# A helical minibinder against a Bacillota AAA family ATPase

The surface this binder covers is a patch of strands on an AAA family ATPase from Bacillota, with hydrophobic side chains in the middle and charged loops and helical turns around the edge. The binder has 75 residues and meets the patch mainly with its second and third helices.

Target sequence: MEELDFLEEYQEGNRIEAKRSQGGLPRSLWETYSAFANTLGGVILLGVAEAEDKSLYSVPLFDPQELVDEFWSMVRDPAVVSANLLQPEDVQILRSDGNPIIAIFVPRADFRHRPVYLGSDPYTGTYYRRGDGDYRCPRHEVEAMLRDRDDPSPLPGTHFLQTEKDLDS

Starting binder sequence: SREEFKEEVEEKYEEVSSSGSSKSSTKELLDFIFDLATKYRNKYKESGDGGDKSDSTEFQRIYLEILKKLSKKSR

Structure prediction before any mutation:
């Protein structure tokens, strides 16, 4: 009986999202980008599908570089997403079983940059990750993120500062 | 240190691969590696030290290698 393993996996959330992408960048990619950024981070895999047993397998992409170029164009566009969190190395083309796949590492945004949202309105464009799904963030959670960004009270040491600056005596 | 974290990753991978891995232990390993990559990315953003950037990229590579191996194991 394997139900306990399913329940544990289901309760801990999923930080990997596979998308076939054989017809171009899926629109849901941006919801996942926002959700990963606002939650714990994660990896988006393009050219990958999920089997019934949750295992991952590659599917053919016809032009992976074109997908990568389109992704960069959109993530750098402030009309698409509120922030580009990525460095060039975060988007990689790899091989799996003879097929190209694309891996996109989306880090959790620092609190000073949350919420990461789609379009121009954080109240309609902010997503979060729960289990296998991306969900629009409730208004009160968006308000909390904005409050934390604008008036933060983080613990000392959440920033890499030179020790002497902090001690100024 | 990076070397200590790499050793910990290797130990966790051997445990996961030799025990017939549960979904929980596999997730824990991958999350640990991802968070290490993020840790060094954040250090790089503050430090500007190319060593921190290189460390982050190395953990990303390790993440993808392990994910690929574990995905094939589940077939």
């Amino acid at each position: 009986m394997e139900e306990l393993d399913f329940l544990e996996e289901y309760q801990e959330g999923n930080r990997i999202e596979a998308k076939r992408s054989q017809g171009g960048l899926p629109r849901s990619l941006w919801e996942t980008y926002s959700a990963f950024a606002n939650t714990l981070g994660g990896v988006i895999l393009l050219g990958v599908a999920e089997a019934e047993d949750k295992s991952l397998y590659s599917v053919p992409l016809f032009d992976p570089q074109e997908l990568v170029d389109e992704f960069w164009s959109m993530v750098r566009d402030p009309a698409v997403v509120s922030a580009n969190l990525l460095q060039p190395e975060d988007v990689q083309i790899l091989r799996s079983d003879g097929n190209p796949i694309i891996a996109i590492f989306v880090p959790r945004a620092d609190f000073r940059h949350r919420p990461v949202y789609l379009g121009s309105d954080p109240y309609t464009g902010t997503y979060y990750r729960r289990g296998d799904g991306d969900y629009r963030c409730p208004r009160h959670e968006v308000e909390a993120m904005l409050r934390d960004r604008d008036d933060p009270s983080p613990l000392p040491g959440t920033h890499f500062l030179q020790t002497e600056k902090d001690l100024d005596s | 240190s990076r070397e200590e974290f790499k050793e910990e990753v290797e130990e966790k991978y051997e445990e996961v691969s030799s025990s017939g891995s549960s979904k929980s232990s596999t997730k824990e390993l991958l999350d640990f590696i991802f968070d290490l990559a993020t840790k060094y990315r954040n250090k790089y953003k503050e430090s500007g030290d190319g060593g921190d950037k290189s460390d982050s990229t190395e953990f990303q590579r390790i993440y993808l290698e392990i994910l690929k191996k574990l995905s094939k194991k589940s077939r």

All structures and outcomes here are model predictions, and experiments might show different effects on binding. Each candidate is made from the best design so far, called the current lead, and compared with it. Substitutions are always in the binder, and residues of the ATPase are marked as the target's.

## The hydrophobic patch and its borders

Binder Y63, on helix 3, rests against the target's V43 and F105. What does Y63M do?

The candidate comes out far behind in the prediction, with no reliable placement on the target. Methionine is hydrophobic too, but a flexible chain probably cannot replace the broad, rigid ring that covers these two strand residues.

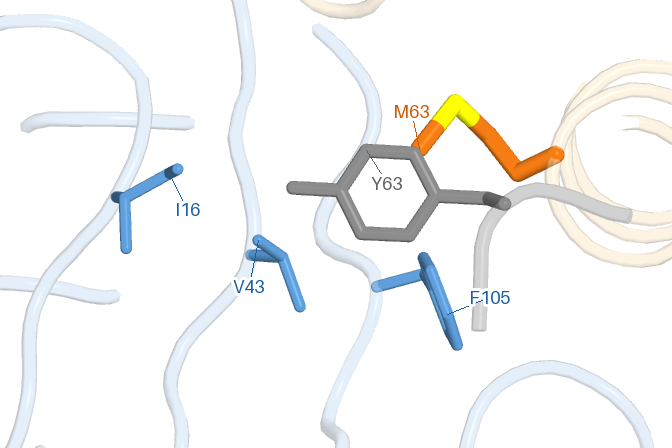
Y63M beside target I16, V43 and F105, with the old side chain gray, the new one orange and target residues blue, as in all the close-ups. The close-ups each come from a single predicted structure, whose polar contacts are dashed; the description keeps to bonds found in a majority of the models.

On helix 2, D35 forms a salt bridge with target R15, and R41 forms one with target D90 while touching P107. On helix 3, L67 meets target I16. How does D35H+R41T+L67M fare?

The prediction puts it far behind. M67 reaches target I16 and L45, but H35 and T41 find no lasting partners and the binder shifts. Losing two charge pairs is a plausible cause, though the substitutions cannot be judged separately.

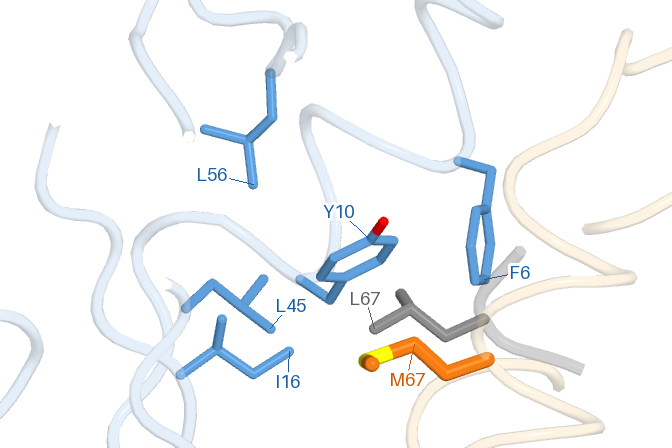
L67M near target F6, Y10, I16, L45 and L56.

What about S24K+L64Q+K72Y? S24 has no regular partner, L64 lies on the target's L94, A103 and F105, and K72 pairs with target D97.

This candidate also lands far behind. In a shifted pose, K24 touches target F6, Y72 touches S96, and Q64 meets Q92 and L94 but leaves A103 and F105. A polar amide may suit this hydrophobic spot poorly, although the lost salt bridge could also matter.

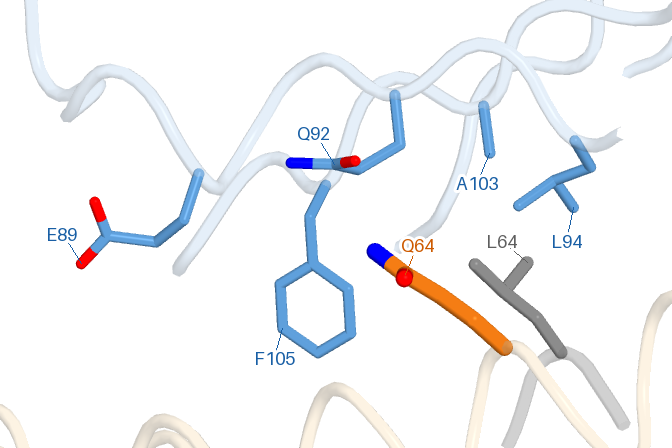
L64Q among target Q92, L94, A103 and F105.

Binder F34, on helix 2, covers the target's G41, G42, V43, F105 and P107, and R75, at the tail, pairs with target D97. What happens with S24H+F34V+R75Y, which also alters the unpartnered S24?

It falls far behind, and the model cannot place it with confidence. Glycines leave the target's backbone exposed to a flat ring, and valine is probably too short to cover it. The other two substitutions may share the blame.

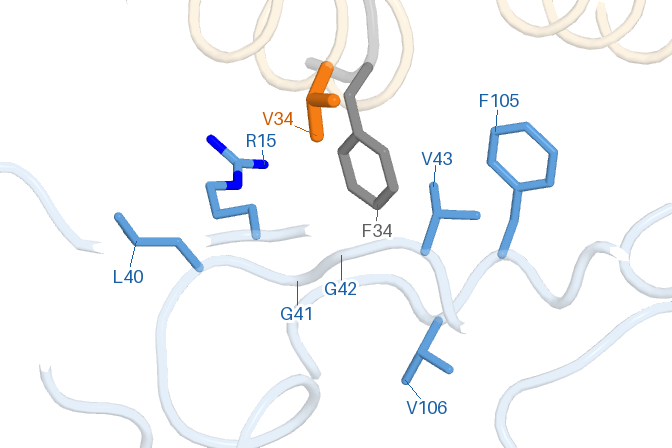
F34V, overlaid on the earlier pose, near target G41, G42, V43 and F105.

And F34W alone, a larger ring in place of the one covering that glycine stretch?

It comes out behind in the prediction. W34 keeps most of the old contacts and trades target P107 for R15. The binder shifts, and although its R61 reaches target Q92 and L94, the salt bridges from D35 to target R15 and from K23 to target E9 break. The extra bulk seems to displace the helix.

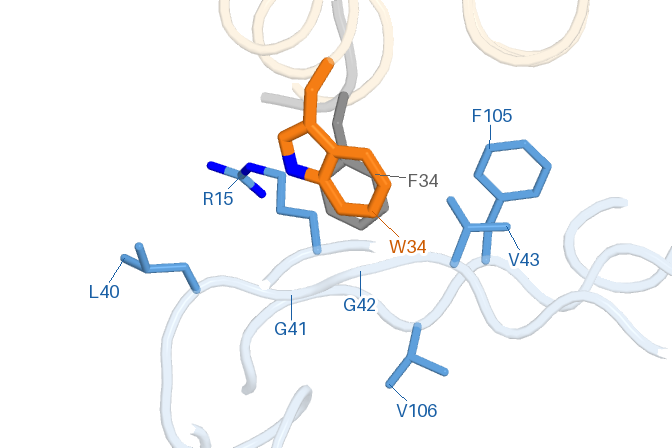
F34W near target R15, G41, G42, V43 and F105.

How does D35Q+R41N+L64F do, replacing the partners of target R15 and D90 along with the leucine on target L94, A103 and F105?

The prediction leaves it far behind, without a dependable pose. Neutral amides cannot form salt bridges, and phenylalanine may crowd the leucine's site. Either could contribute.

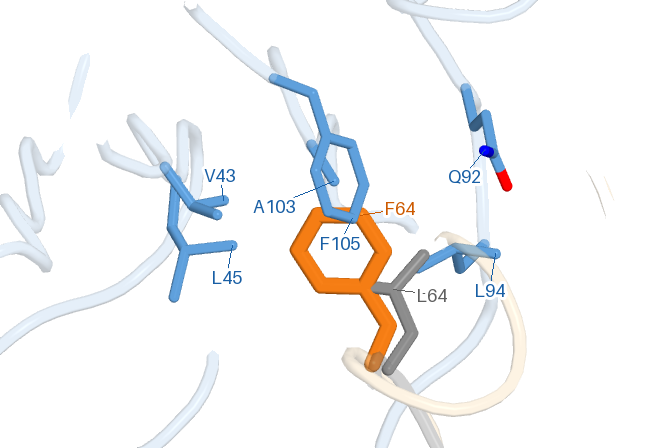
L64F, overlaid on the earlier pose, beside target L94, A103 and F105.

## The start of helix 2 and the face of helix 3

Binder K23 lies against target E9 and forms a salt bridge with it. Does K23R, which keeps the charge, make a difference?

It comes out ahead in the prediction and becomes the current lead. R23 rests against target K54 instead of E9, and as the binder shifts, its K27 gains a hydrogen bond to the backbone of target G13. F34 loses target P107, and L67 loosens from target I16. The benefit may come from this reseating of the helix, since it does not come with a new charge pair for the arginine.

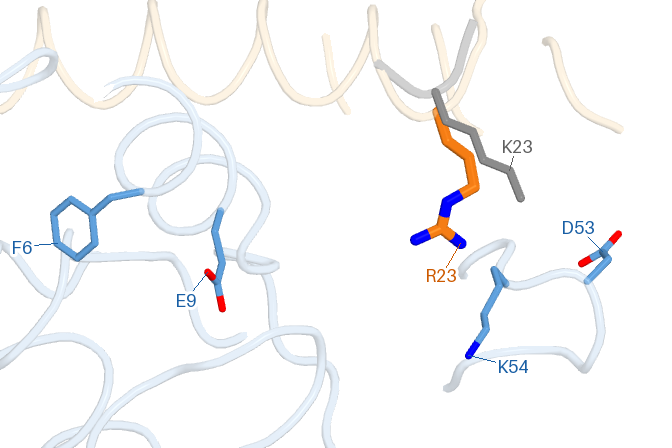
K23R near target F6, E9, D53 and K54.

L67 now only grazes the target's I16 and L45. What comes of L67F?

The candidate finishes far behind. F67 does reach target I16 and L56, but the pose moves and the binder loses the contacts of R23 with target K54, K27 with G13 and D31 with R15. A loosely packed leucine does not necessarily leave room for a ring.

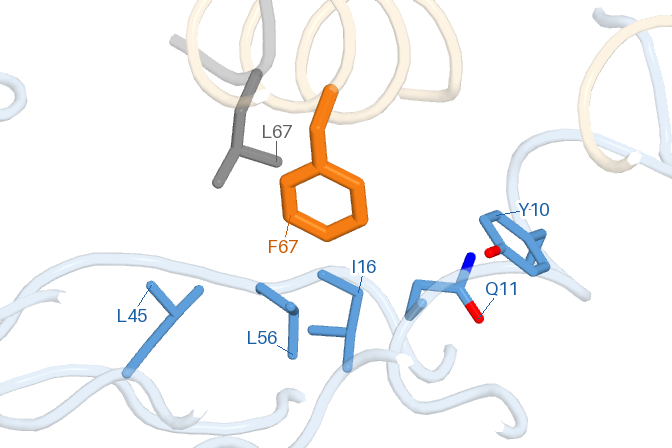
L67F near target I16, L45 and L56.

Binder Q60, on helix 3, hydrogen-bonds to the target's D90 and Q92 and leans on F105. How does Q60Y compare?

Far behind, according to the prediction. Y60 keeps target D90 and F105 but drops Q92, and the shifted binder loses the same three helix 2 contacts. Glutamine's slim amide can probably serve two polar partners where a bulky phenol cannot.

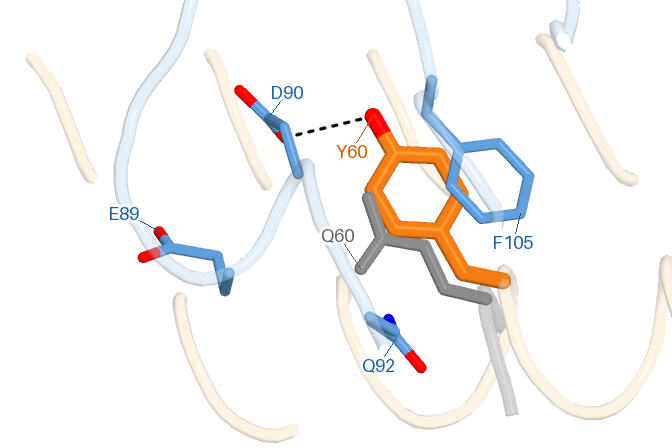
Q60Y beside target D90, Q92 and F105.

S54, also on helix 3, has no regular contact with the target. What is the effect of S54D?

The two designs come out about level, and the current lead stays. D54 finds no partner either, which likely explains why the added charge matters so little.

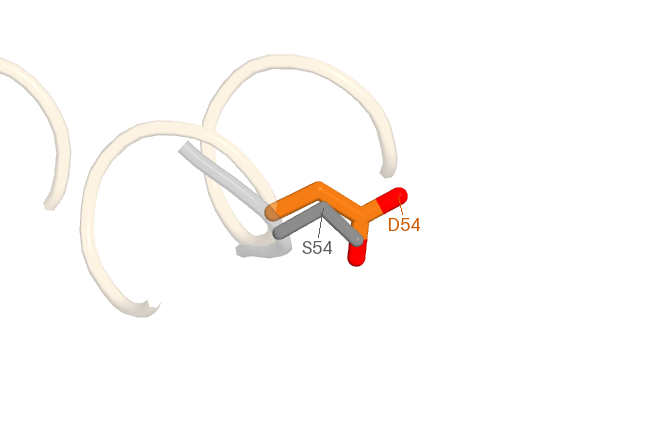
S54D, with no target residue close enough to be drawn.

What if three charged residues change but keep their charges, in R23K+K27R+D35E? R23 touches target K54, K27 touches target E12 and bonds to the G13 backbone, and D35 pairs with target R15.

This one comes out behind. E35 keeps the salt bridge, but in the shifted pose K23 has no lasting contact and R27 only brushes target N14. Side-chain shape appears to count as well as charge, though the set undoes K23R too, so no single cause stands out.

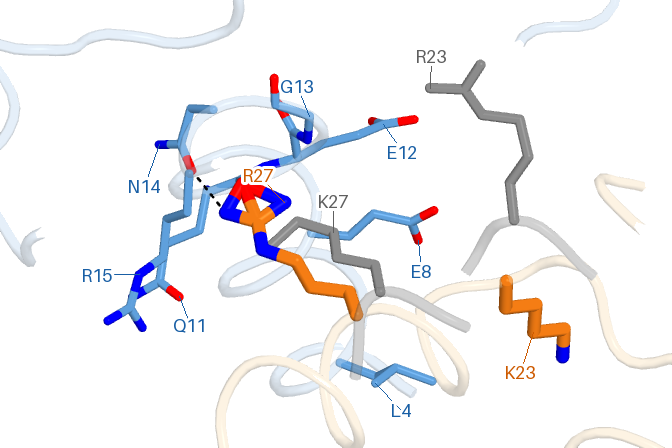
K27R and R23K near target Q11, E12, G13 and N14.

## The rim and the polar contacts

E28 on helix 2 and S56 and S71 on helix 3 all lack regular target contacts. How does E28Q+S56M+S71N fare?

The prediction puts it ahead, so all three substitutions join K23R in the current lead. M56 lies against target Q87, while N71 touches target L56 and hydrogen-bonds to its backbone. Q28 stays unpartnered, and binder R41 loses a hydrogen bond to the backbone of target L85. The longer side chains probably extend the interface along helix 3, but their shares of the gain are unknown.

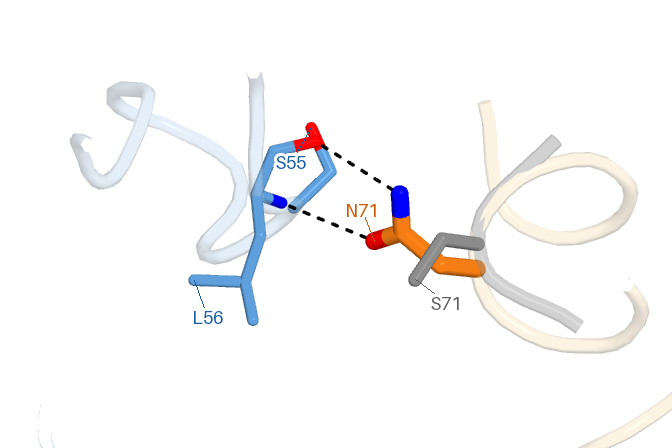
S71N beside target S55 and L56.

Binder D31 lies against target R15 in a salt bridge, Q60 bonds to target D90 and Q92, and N71 bonds to the backbone of target L56. What does D31S+Q60V+N71S do?

It drops far behind. S31 hardly reaches target R15, V60 keeps only F105, and S71 just skims S55. The binder shifts, and its R23 and K27 lose contacts too. Shortening three polar side chains likely removes too many anchors at once.

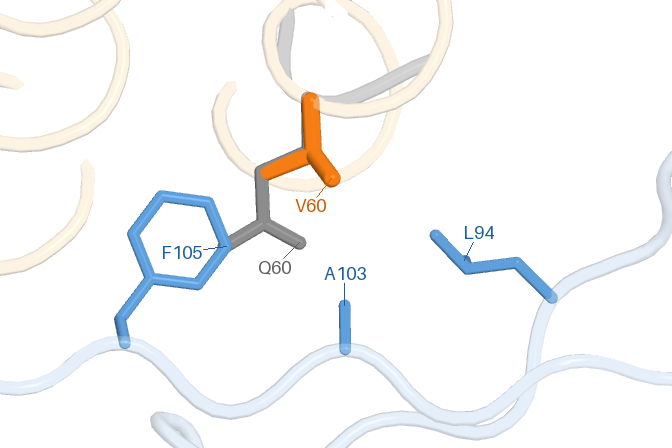
Q60V, with the old binder overlaid on the new pose, near target L94, A103 and F105.

And F34H+D35A+Q60S, which changes the ring over the target's glycines, a partner of target R15, and the amide between target D90 and Q92?

The candidate ends far behind, with no trustworthy pose. Histidine is smaller and more polar than phenylalanine, alanine has no charge, and serine is probably too short to span both partners. Their effects cannot be separated.

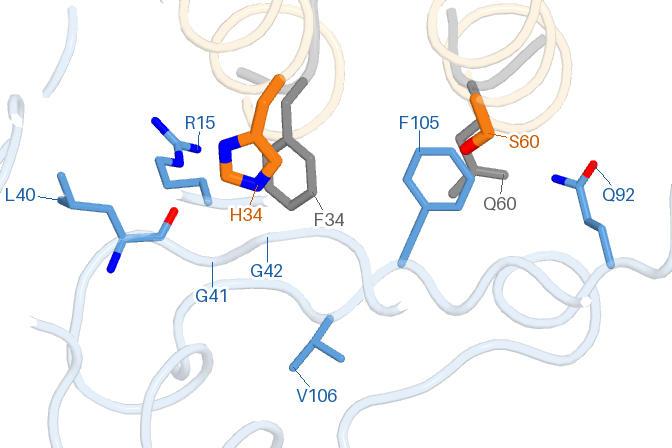
F34H and Q60S, overlaid on the earlier pose, near target R15, G41, G42, Q92 and F105.

How about F34E+R41L+R75L? F34 covers target G41, G42, V43 and F105, R41 pairs with target D90, and R75 now only brushes target S55, L56, Y57 and D97.

Again the prediction is far behind the current lead, and the binder's position is uncertain. The set would put a charge on the hydrophobic patch and remove one beside an aspartate, both plausibly costly.

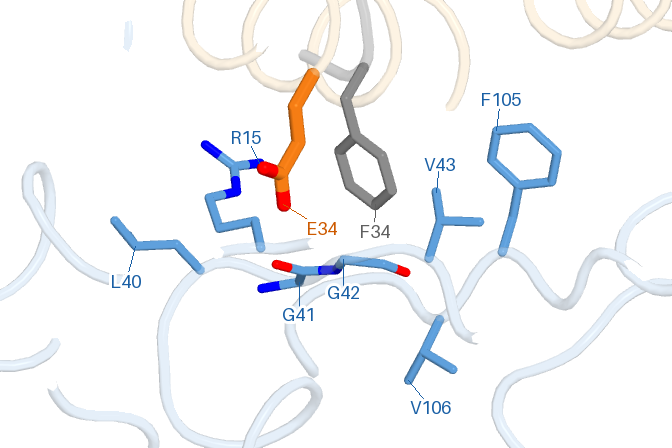
F34E, overlaid on the earlier pose, near target G41, G42, V43 and F105.

## Helix 2 and its neighboring contacts

In the current lead, K27 hydrogen-bonds to the backbone of the target's Q11 and G13 and touches E12. What does K27L change?

It comes out behind in the prediction. L27 only grazes target Y10 and I16, and binder F34 regaining target P107 does not compensate. Leucine's side chain cannot donate hydrogen bonds, which suggests that the lysine's bonds to the backbone are useful.

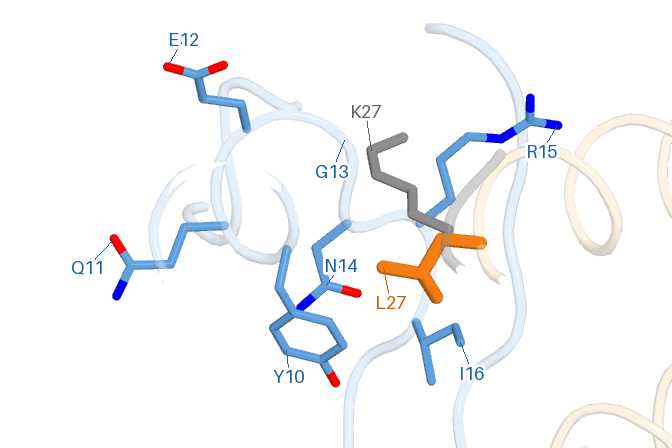
K27L near target Y10, Q11, E12, G13 and I16.

D31 pairs with target R15, K39 on the same helix touches target L167, and K53 on helix 3 pairs with target E89. Where does D31P+K39R+K53Y land?

It lands far behind. P31 scarcely meets target R15, R39 has no regular partner, and Y53 lies on target Q87 and E89 without a salt bridge. The pose shifts, and binder Q60 loses its bond to target Q92. Two charge pairs are gone and proline may distort helix 2, so several causes are possible.

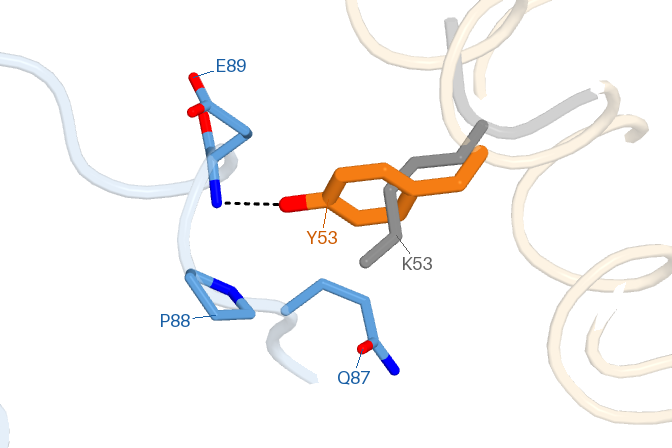
K53Y beside target Q87, P88 and E89.

What of F34L, a smaller hydrophobic residue in place of the ring on target G41, G42, V43 and F105?

The prediction places it behind. L34 keeps three of those contacts but exchanges target G41 for R15, and binder D31 loses its salt bridge to R15. With tryptophan also trailing, the site appears to prefer phenylalanine's particular size and flatness.

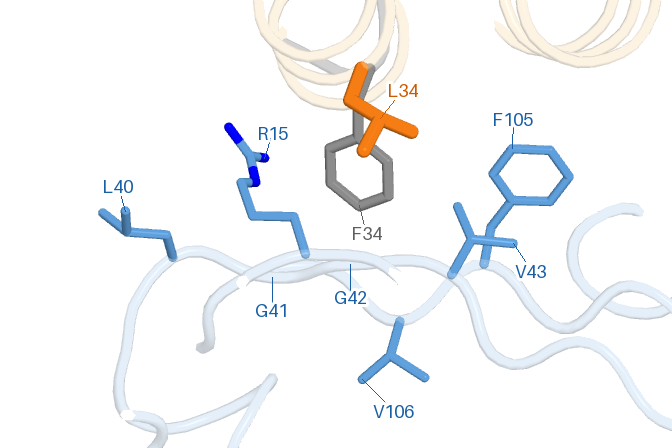
F34L near target R15, G41, G42, V43 and F105.

## What this surface asks of a binder

The best design overall carries K23R+E28Q+S56M+S71N. It comes out far ahead of the starting binder in the prediction, with a confidently modelled interface.

Final binder sequence: SREEFKEEVEEKYEEVSSSGSSRSSTKQLLDFIFDLATKYRNKYKESGDGGDKSDMTEFQRIYLEILKKLNKKSR

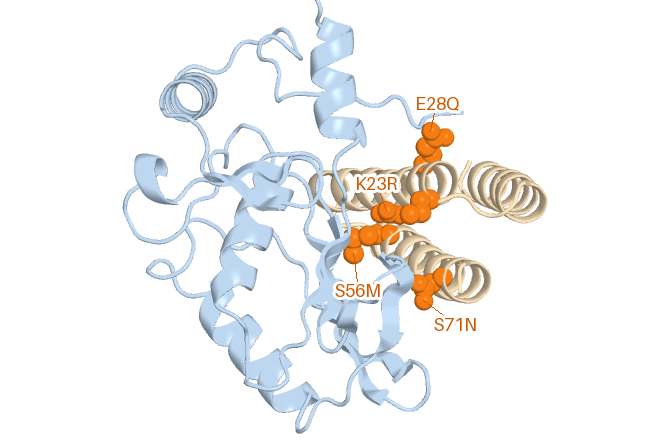
The whole final complex, with the target pale blue, the binder pale orange and side chains that differ from the start as orange spheres.

At the center, the predictions favor phenylalanine at binder position 34 over the target's G41, G42, V43 and F105, and tyrosine at 63 against target I16, V43 and F105. Glutamine at 60 suits the polar pair of target D90 and Q92. Leucine is preferred to phenylalanine at 67, by target I16. Leucine at 64, on target L94, A103 and F105, also looks worth keeping, though it is only replaced in combinations.

Around that center, the predictions favor arginine at 23 and lysine at 27, whose amine bonds to the target's backbone. Candidates changed in several places also support acids at 31 and 35 for target R15, and bases at 41 and 53 for target D90 and E89. Methionine at 56 and asparagine at 71 add rim contacts as part of a favorable set.

The predictions count against enlarging side chains at 34, 60 and 67, giving up the rings at 34 and 63, and stripping several polar anchors together. A new contact is of little use if the binder must shift and lose established ones to make it.